The target is the putative Iroquois-class homeobox protein IRX from Ixodes scapularis.

Target sequence: KRHERTTNTLKAWLYEHRKNPYPTKGEKIMLAIITKMTLTQVSTWFANARRRLKKENKMTWEPRNK

Starting antibody Fv, numbered sequentially along VH and along VL: VH: QVQLVQSGAEVKKPGSSVKVSCKASGGSIGNLLISWVRQAPGQGLEWMGWIIRNFGAENYAQKFQGRVIITADESSNTAYMELNSLKSEDTAVYYCAKISFRYYIRRNRLDWIGTNIWGQGTMVTVSS VL: DIVLTQTPLSLPVSLGDQASISCRSSQSLLHSNGNTYLHWYLQKPGQSPKLLIYKVSNRASGVPDRFSGSGSGTDFTLKISRVEAEDLGVYFCSQEYIGTPFTFGAGTKLELK

Backbone model:
Amino acid sequence: KRHERTTNTLKAWLYEHRKNPYPTKGEKIMLAIITKMTLTQVSTWFANARRRLKKENKMTWEPRNK
Amino acid sequence: QVQLVQSGAEVKKPGSSVKVSCKASGGSIGNLLISWVRQAPGQGLEWMGWIIRNFGAENYAQKFQGRVIITADESSNTAYMELNSLKSEDTAVYYCAKISFRYYIRRNRLDWIGTNIWGQGTMVTVSS
Amino acid sequence: DIVLTQTPLSLPVSLGDQASISCRSSQSLLHSNGNTYLHWYLQKPGQSPKLLIYKVSNRASGVPDRFSGSGSGTDFTLKISRVEAEDLGVYFCSQEYIGTPFTFGAGTKLELK
């Protein structure tokens, strides 16, 4: 139930930002609060999700500027 | 209704350390975004850092990096700011404050309210 | 760090006057999420700061409607339509985006002529 909502929030963000799927520190903190996850958990989630998405979509991503 | 009550005034010698406490009521300290701001006599506000313990997140102003340690203890429901290697220019009133936000579940959005709850301040005087 | 410049630093008024305080940032405060985390505080002597306006134009709870905020990008204004005695004190603008260091303006002292 909670896990399902948190996963949907992170997936929606990833899809919306699929051209540059690298949340900034501020974005990760906000997502952590929304999903009730730690900052480390959010970071790990995105690292894993980007790997899966890269394998499936074969798209090239570039890091966001600071 | 979150309220923040700080420890009493302190007089310190240069080179020493101070640890100011900030006890919360009406909420769990680990879930609160607690910011520390200081104000030297007759001067403006200077941000030092914030913490939100249960989310594993913190941020420090570069000026204080290496000298300030901000922590929160859920068992006592208290946040702390420790400032080391004190100098006379560290003489100031130190405030803890809560940054507030509202989560809108249906919109899946975070709305930011700002720093709306402040402790009463703790005067720290550094003199030789 | 983002520098916030307030003008004027001192604003003498008579009760009933309209007052206007400016805050200018060294860079745009418009974030990619569409928000601008520019806030205004009032600090009376011997008291903690009190939030007046958050995110440019939203009044905090209990703040009278004679206070209004406006602006975008780098230029922001706080207005008081009719100054009352309880409005005297020092006004600070702040930018408080959680992903970067918070900064404050130097303050504007609203005082009687």

All structures and binding effects described here are computed, and none has been measured.

Round 1 makes VH Phe55→Val in CDR-H2. Modelled with the target, the variant seems to bind no differently from the starting design, the first baseline. Valine retains the packing against target Ala32 and Ile33 and the backbone hydrogen bond to target Leu39, but loses target Lys36. The aromatic ring therefore appears dispensable. The mutation is not kept.

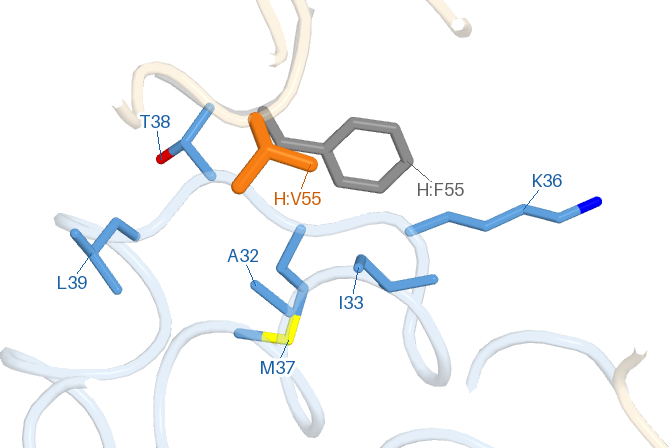
VH Phe55→Val beside target Ala32, Ile33, Lys36 and Leu39, with the old side chain gray, the new one orange and target residues blue. Each close-up shows one of several predicted models, with close polar atoms joined by dashes; only those that persist from model to model count as bonds in the text.

Round 2 pairs VH Tyr103→Arg in CDR-H3 with VL Tyr97→Gly in CDR-L3. Once both are in the sequence, predicted affinity is lower, and the baseline stands. VH Tyr103 rests against target Ile34, and VL Tyr97 against target Gly26 and Met30. The variant cannot be placed reliably, so lost nonpolar packing is only a plausible cause.

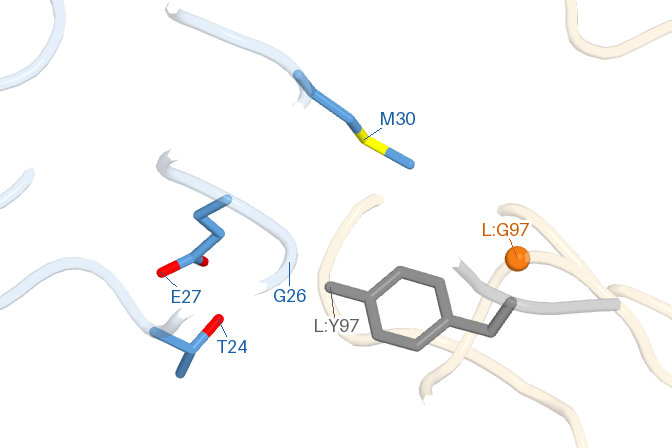
VL Tyr97→Gly, overlaid on the baseline pose, near target Gly26 and Met30.

In round 3, VH Phe55→Ile marks a predicted improvement in affinity and becomes the baseline. Isoleucine preserves the backbone hydrogen bond and the contact with target Ala32, while exchanging target Ile33 and Lys36 for Met37. VH Ala57 also gains target Leu39, and VH Tyr103 gains target Arg5. The branched aliphatic side chain may let the loop sit more snugly.

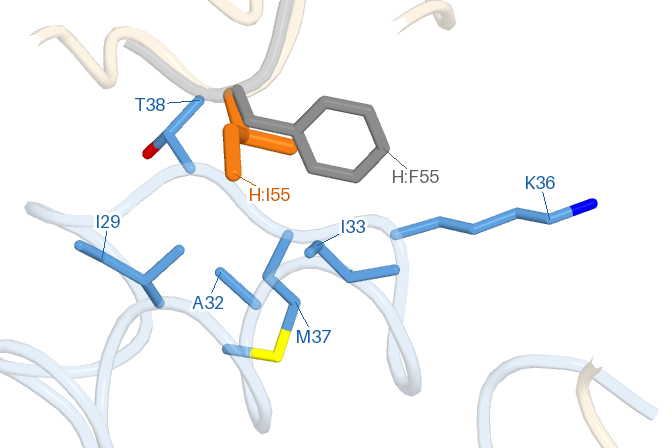
VH Phe55→Ile with target Ala32, Ile33, Lys36 and Met37.

Round 4 combines VH Tyr103→Val and VH Thr115→Ser. The modelled variant is seemingly a stronger binder, and both mutations are carried forward. The tyrosine lies against target Arg5 and Ile34, whereas valine makes no persistent contact, nor does either residue at VH 115. The contacts do not explain the gain.

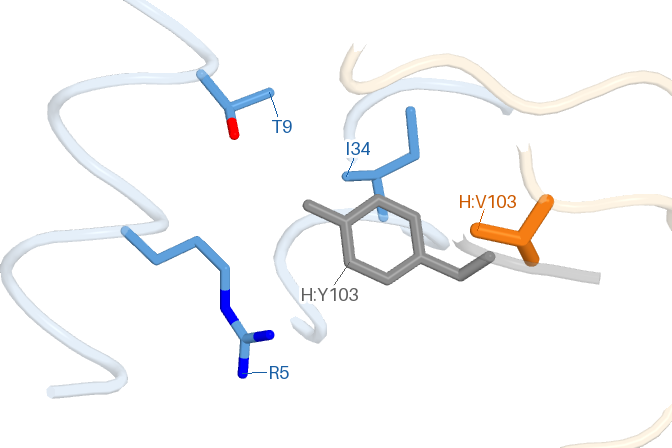
VH Tyr103→Val with target Arg5, Thr9 and Ile34.

Round 5 introduces VH Ala57→Phe and VH Arg109→Met. With these in place, predicted affinity is far lower, and both are discarded. Phenylalanine extends beyond target Leu39 to Lys25 and Ile29, and VH Ile105 gains target Arg5, but VH Ile55 loses target Met37. VH 109 only grazes target Ile34 in either form. The ring may displace CDR-H2 despite adding contacts.

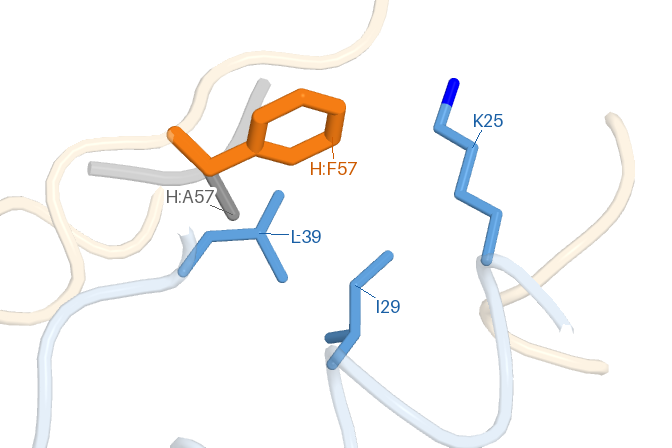
VH Ala57→Phe with target Lys25, Ile29 and Leu39.

In round 6, VH Ile55→Thr with VH Trp112→Phe shows no real departure in computed affinity from the baseline, which stays. Threonine trades target Met37 for Ile33, and either ring at VH 112 meets target Met30. The backbone hydrogen bond at VH 55 survives, which may explain the tolerance.

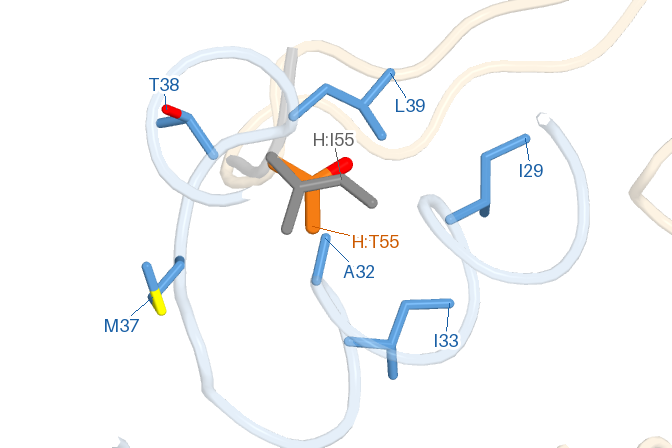
VH Ile55→Thr with target Ala32, Ile33, Met37 and Leu39.

Round 7 tests VH Asn59→Tyr with VL Ile98→Tyr. In the modelled complex, this variant appears a far weaker binder and is dropped. VH Tyr59 presses against target Lys25, which asparagine only brushes, and VL Tyr98 adds target Gly26 and Met30 to the existing Ile29 contact. These broader contacts do not account for the loss.

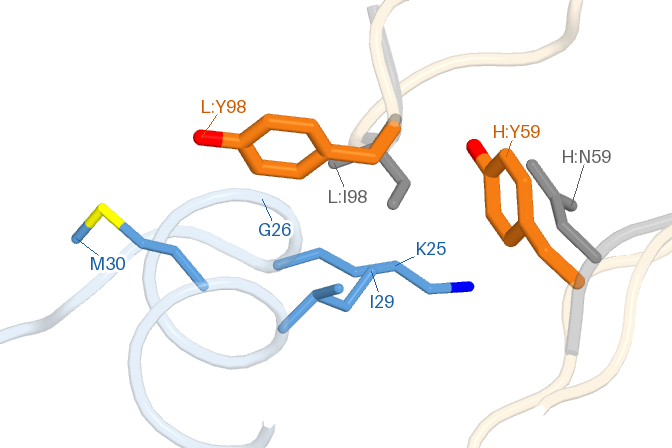
VL Ile98→Tyr and VH Asn59→Tyr with target Lys25, Gly26, Ile29 and Met30.

Once round 8 puts VH Asn108→Tyr in the sequence, predicted affinity is essentially unchanged, so the baseline remains. Asparagine skims target Thr9 and Ile34, while tyrosine lies against target Asn8, Thr9 and Ala12. Covering this patch apparently offers little.

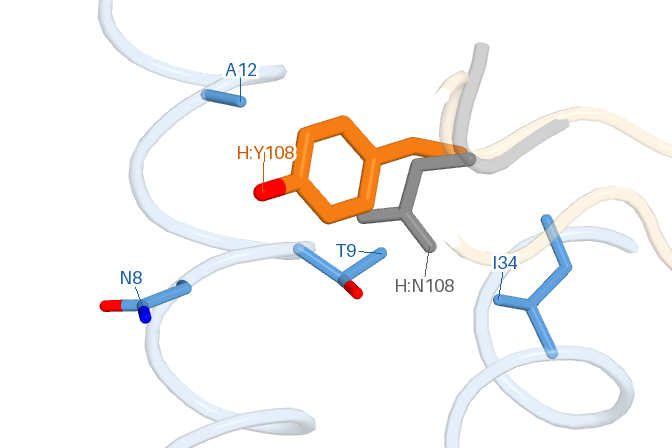
VH Asn108→Tyr with target Asn8, Thr9 and Ala12.

In round 9, VL Gly99→Pro leaves computed affinity level with the baseline and is not adopted. Proline firms up a marginal contact with target Gly26. Meanwhile VH Trp112 gains target Ile29 and Ile33, and VH Leu110 loses target Ile34, changes that may offset one another.

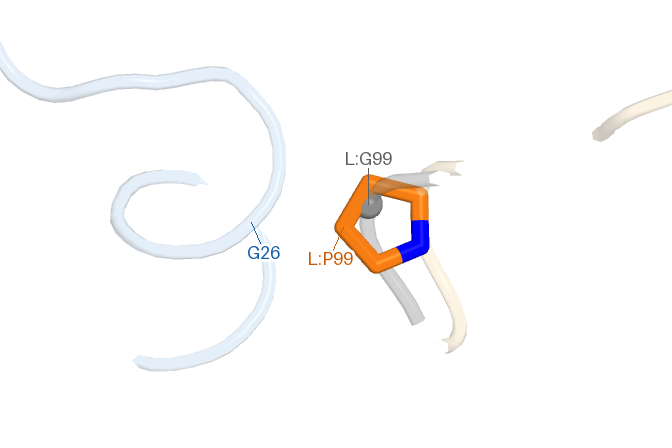
VL Gly99→Pro beside target Gly26.

Round 10 makes VH Asn108→Ala. Modelled with the target, the variant seems to bind like the baseline, which is retained. Both residues lie at the edge of contact with target Thr9 and Ile34, suggesting that the amide contributes little.

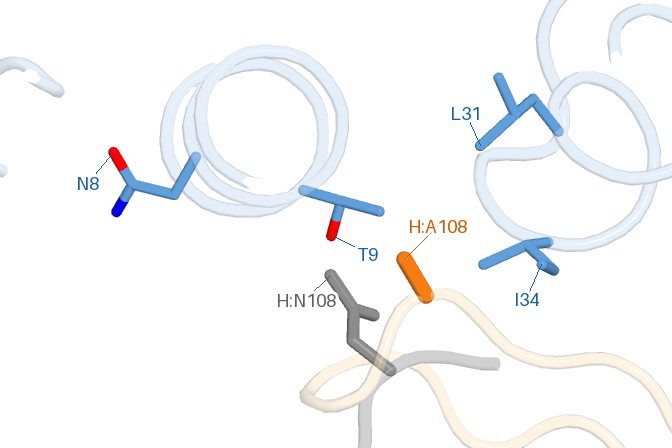
VH Asn108→Ala with target Thr9 and Ile34.

With VH Ile55→Val in place in round 11, expected affinity is about the same, and isoleucine stays. Valine holds target Ala32 and the backbone hydrogen bond but swaps target Met37 for Ile33. Because valine also matches phenylalanine in round 1, the preference for isoleucine may be modest or depend on the surrounding sequence.

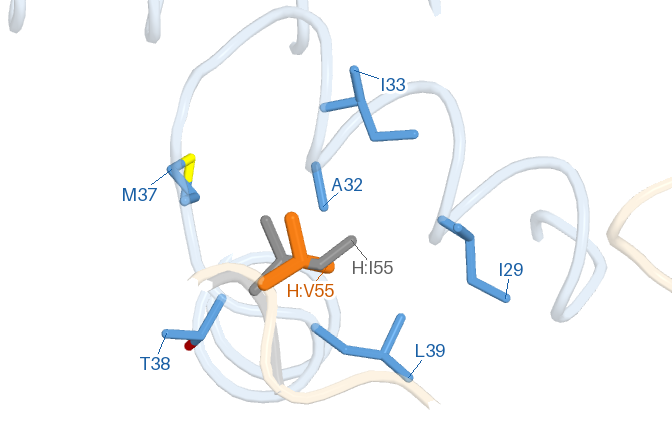
VH Ile55→Val with target Ala32, Ile33, Met37 and Leu39.

In round 12, VH Ala57→Val with VH Asn108→Gln marks a steep predicted decline from the baseline and is rejected. Valine contacts target Leu39 as alanine does, and glutamine makes fuller contact with target Thr9. Since VH 108 tolerates both tyrosine and alanine, added bulk at VH 57 is the likelier cause.

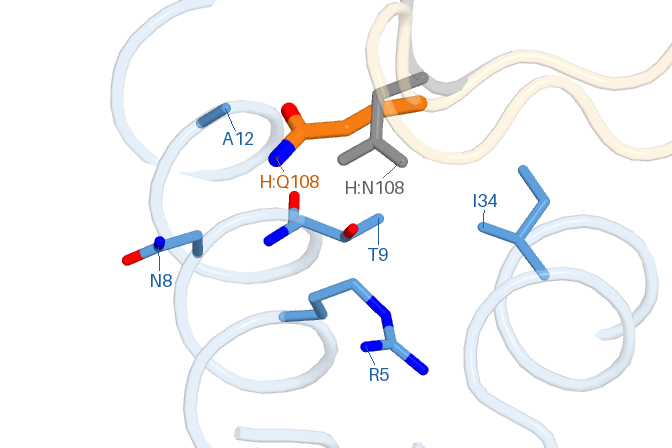
VH Asn108→Gln with target Asn8, Thr9 and Ile34.

Round 13 pairs VH Asn59→Leu with VL Ile98→Ser. The modelled variant is seemingly a much weaker binder and is set aside. Leucine, like asparagine, scarcely reaches target Lys25. Serine still meets target Ile29 and adds a hydrogen bond to the backbone of target Gly26. That bond may not repay the loss of a hydrophobic side chain, although either mutation could be responsible.

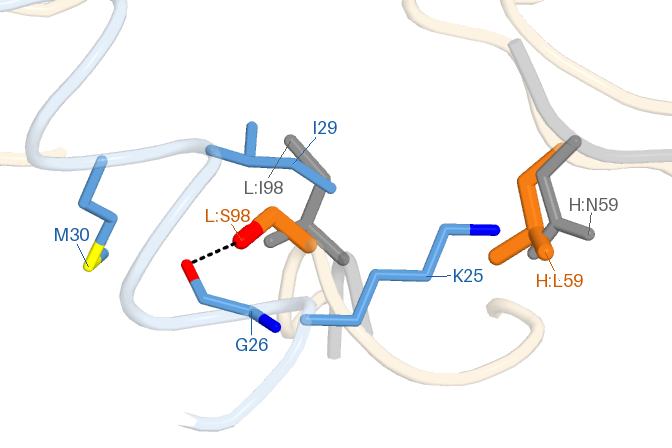
VL Ile98→Ser and VH Asn59→Leu with target Lys25, Gly26 and Ile29.

Round 14 introduces VH Asn54→His and VH Ala57→Trp. Once both are present, predicted affinity is far lower, and neither is kept. In the baseline, VH Asn54 brushes target Thr38 and VH Ala57 sits against target Leu39. The variant has no dependable binding geometry, but its result fits a shortage of room at VH 57.

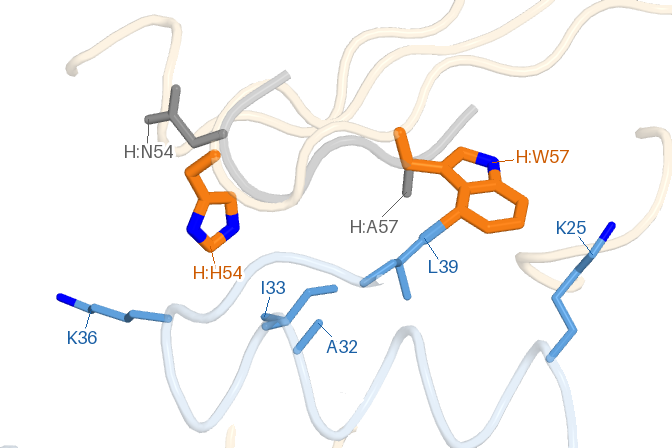
VH Ala57→Trp and VH Asn54→His with target Ala32, Lys36 and Leu39.

In round 15, VH Asn59→Tyr with VH Leu110→Phe brings a large decline in computed affinity, so the baseline holds. Phenylalanine meets target Met30, Ile33 and Ile34 just as leucine does, and VH 59 stays marginal to target Lys25. The contacts leave the loss unexplained, though replacing VH Asn59 again accompanies a sharp fall.

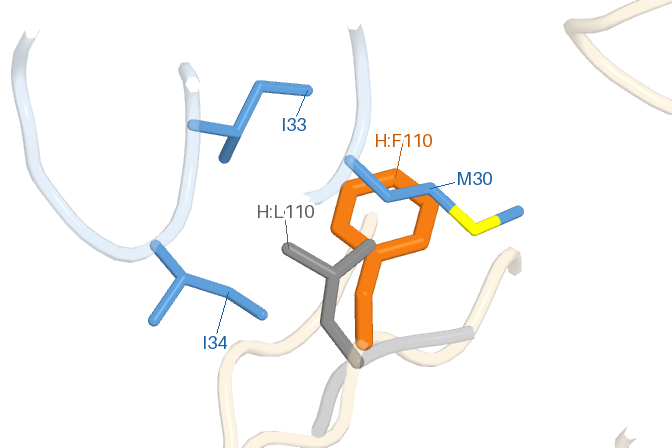
VH Leu110→Phe with target Met30, Ile33 and Ile34.

Round 16 combines VH Ala57→Val and VH Arg109→Glu. Modelled in complex, the variant appears to bind far more weakly and is discarded. VH 57 still meets target Leu39, VH 109 still grazes target Ile34, and VH Ile55 adds target Ile33 and Lys36. Crowding at VH 57 is again plausible, but the charge reversal may also matter.

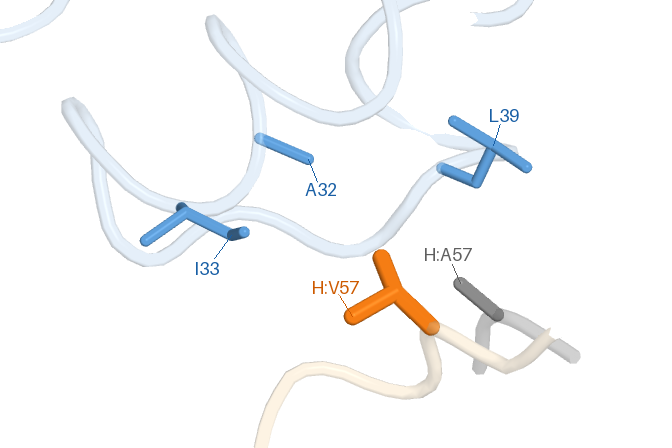
VH Ala57→Val with target Ala32, Ile33 and Leu39.

Round 17 makes VH Gly56→Glu and VH Trp112→Phe. With both in the sequence, predicted affinity is higher, and the variant becomes the baseline. Glutamate packs against target Thr38, whereas glycine only brushes target Leu39. Phenylalanine keeps target Met30 and adds Ile33, and VH Ile105 gains target Arg5. Closer packing in both loops may explain the gain. Neither mutation is tested alone, and VH Phe112 belongs to a neutral pair in round 6.

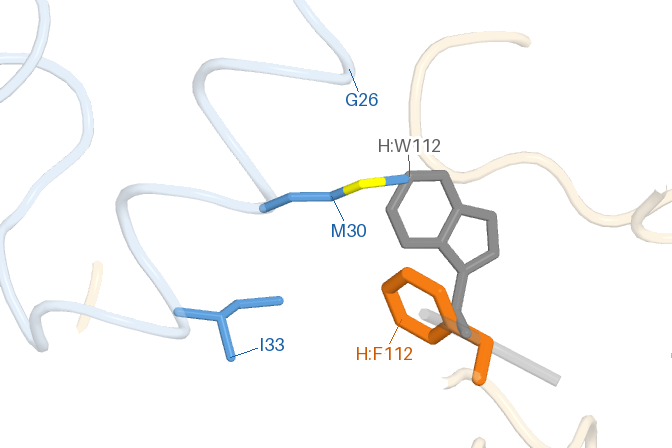
VH Trp112→Phe with target Gly26, Met30 and Ile33.

In round 18, VH Phe112→Glu marks a large predicted decline from the baseline and is rejected. The variant cannot be positioned with confidence. Phenylalanine covers target Met30 and Ile33, a nonpolar surface where burying a carboxylate would probably be costly.

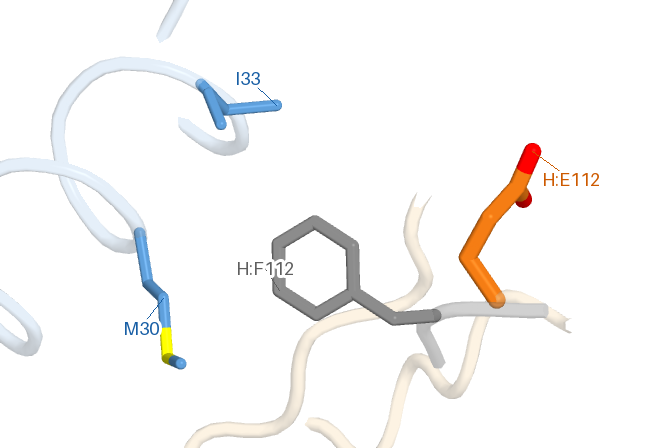
VH Phe112→Glu with target Met30 and Ile33.

The best design overall comes from round 17 and carries Phe55→Ile, Gly56→Glu, Tyr103→Val, Trp112→Phe and Thr115→Ser, all in VH. It is predicted to bind far better than the starting design, with moderate confidence in the modelled interface.

Final sequence: VH: QVQLVQSGAEVKKPGSSVKVSCKASGGSIGNLLISWVRQAPGQGLEWMGWIIRNIEAENYAQKFQGRVIITADESSNTAYMELNSLKSEDTAVYYCAKISFRVYIRRNRLDFIGSNIWGQGTMVTVSS VL: DIVLTQTPLSLPVSLGDQASISCRSSQSLLHSNGNTYLHWYLQKPGQSPKLLIYKVSNRASGVPDRFSGSGSGTDFTLKISRVEAEDLGVYFCSQEYIGTPFTFGAGTKLELK

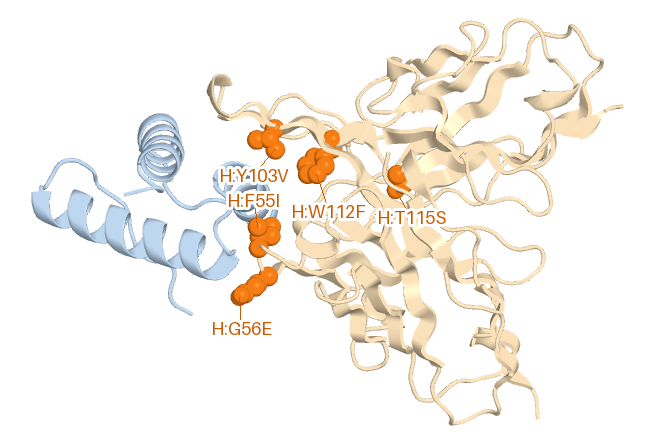
The final complex, with the target pale blue, the binder pale orange and side chains that differ from the start as orange spheres.

The predictions favor hydrophobic coverage of the target helix bearing Ile29, Met30, Ile33 and Ile34. In the final model, aromatic VH Trp50, Phe101 and Phe112 and VL Tyr97 provide it, together with aliphatic VH Ile52, Val103 and Leu110 and VL Ile98. At the adjoining target loop, Met37 to Leu39, they favor a backbone hydrogen bond from VH 55, where isoleucine does well and smaller branched residues are tolerated, and a small alanine at VH 57. VH Glu56 is favored in combination with VH Phe112, while VH 108 accepts small or large side chains.

The predictions argue most directly against a negative charge at VH 112. On the evidence of paired mutations only, they also discourage enlarging VH Ala57 or Leu110 and replacing VH Asn59, VH Arg109, VL Tyr97 or VL Ile98. Compact nonpolar packing appears to suit this target better than bulk that merely adds contacts.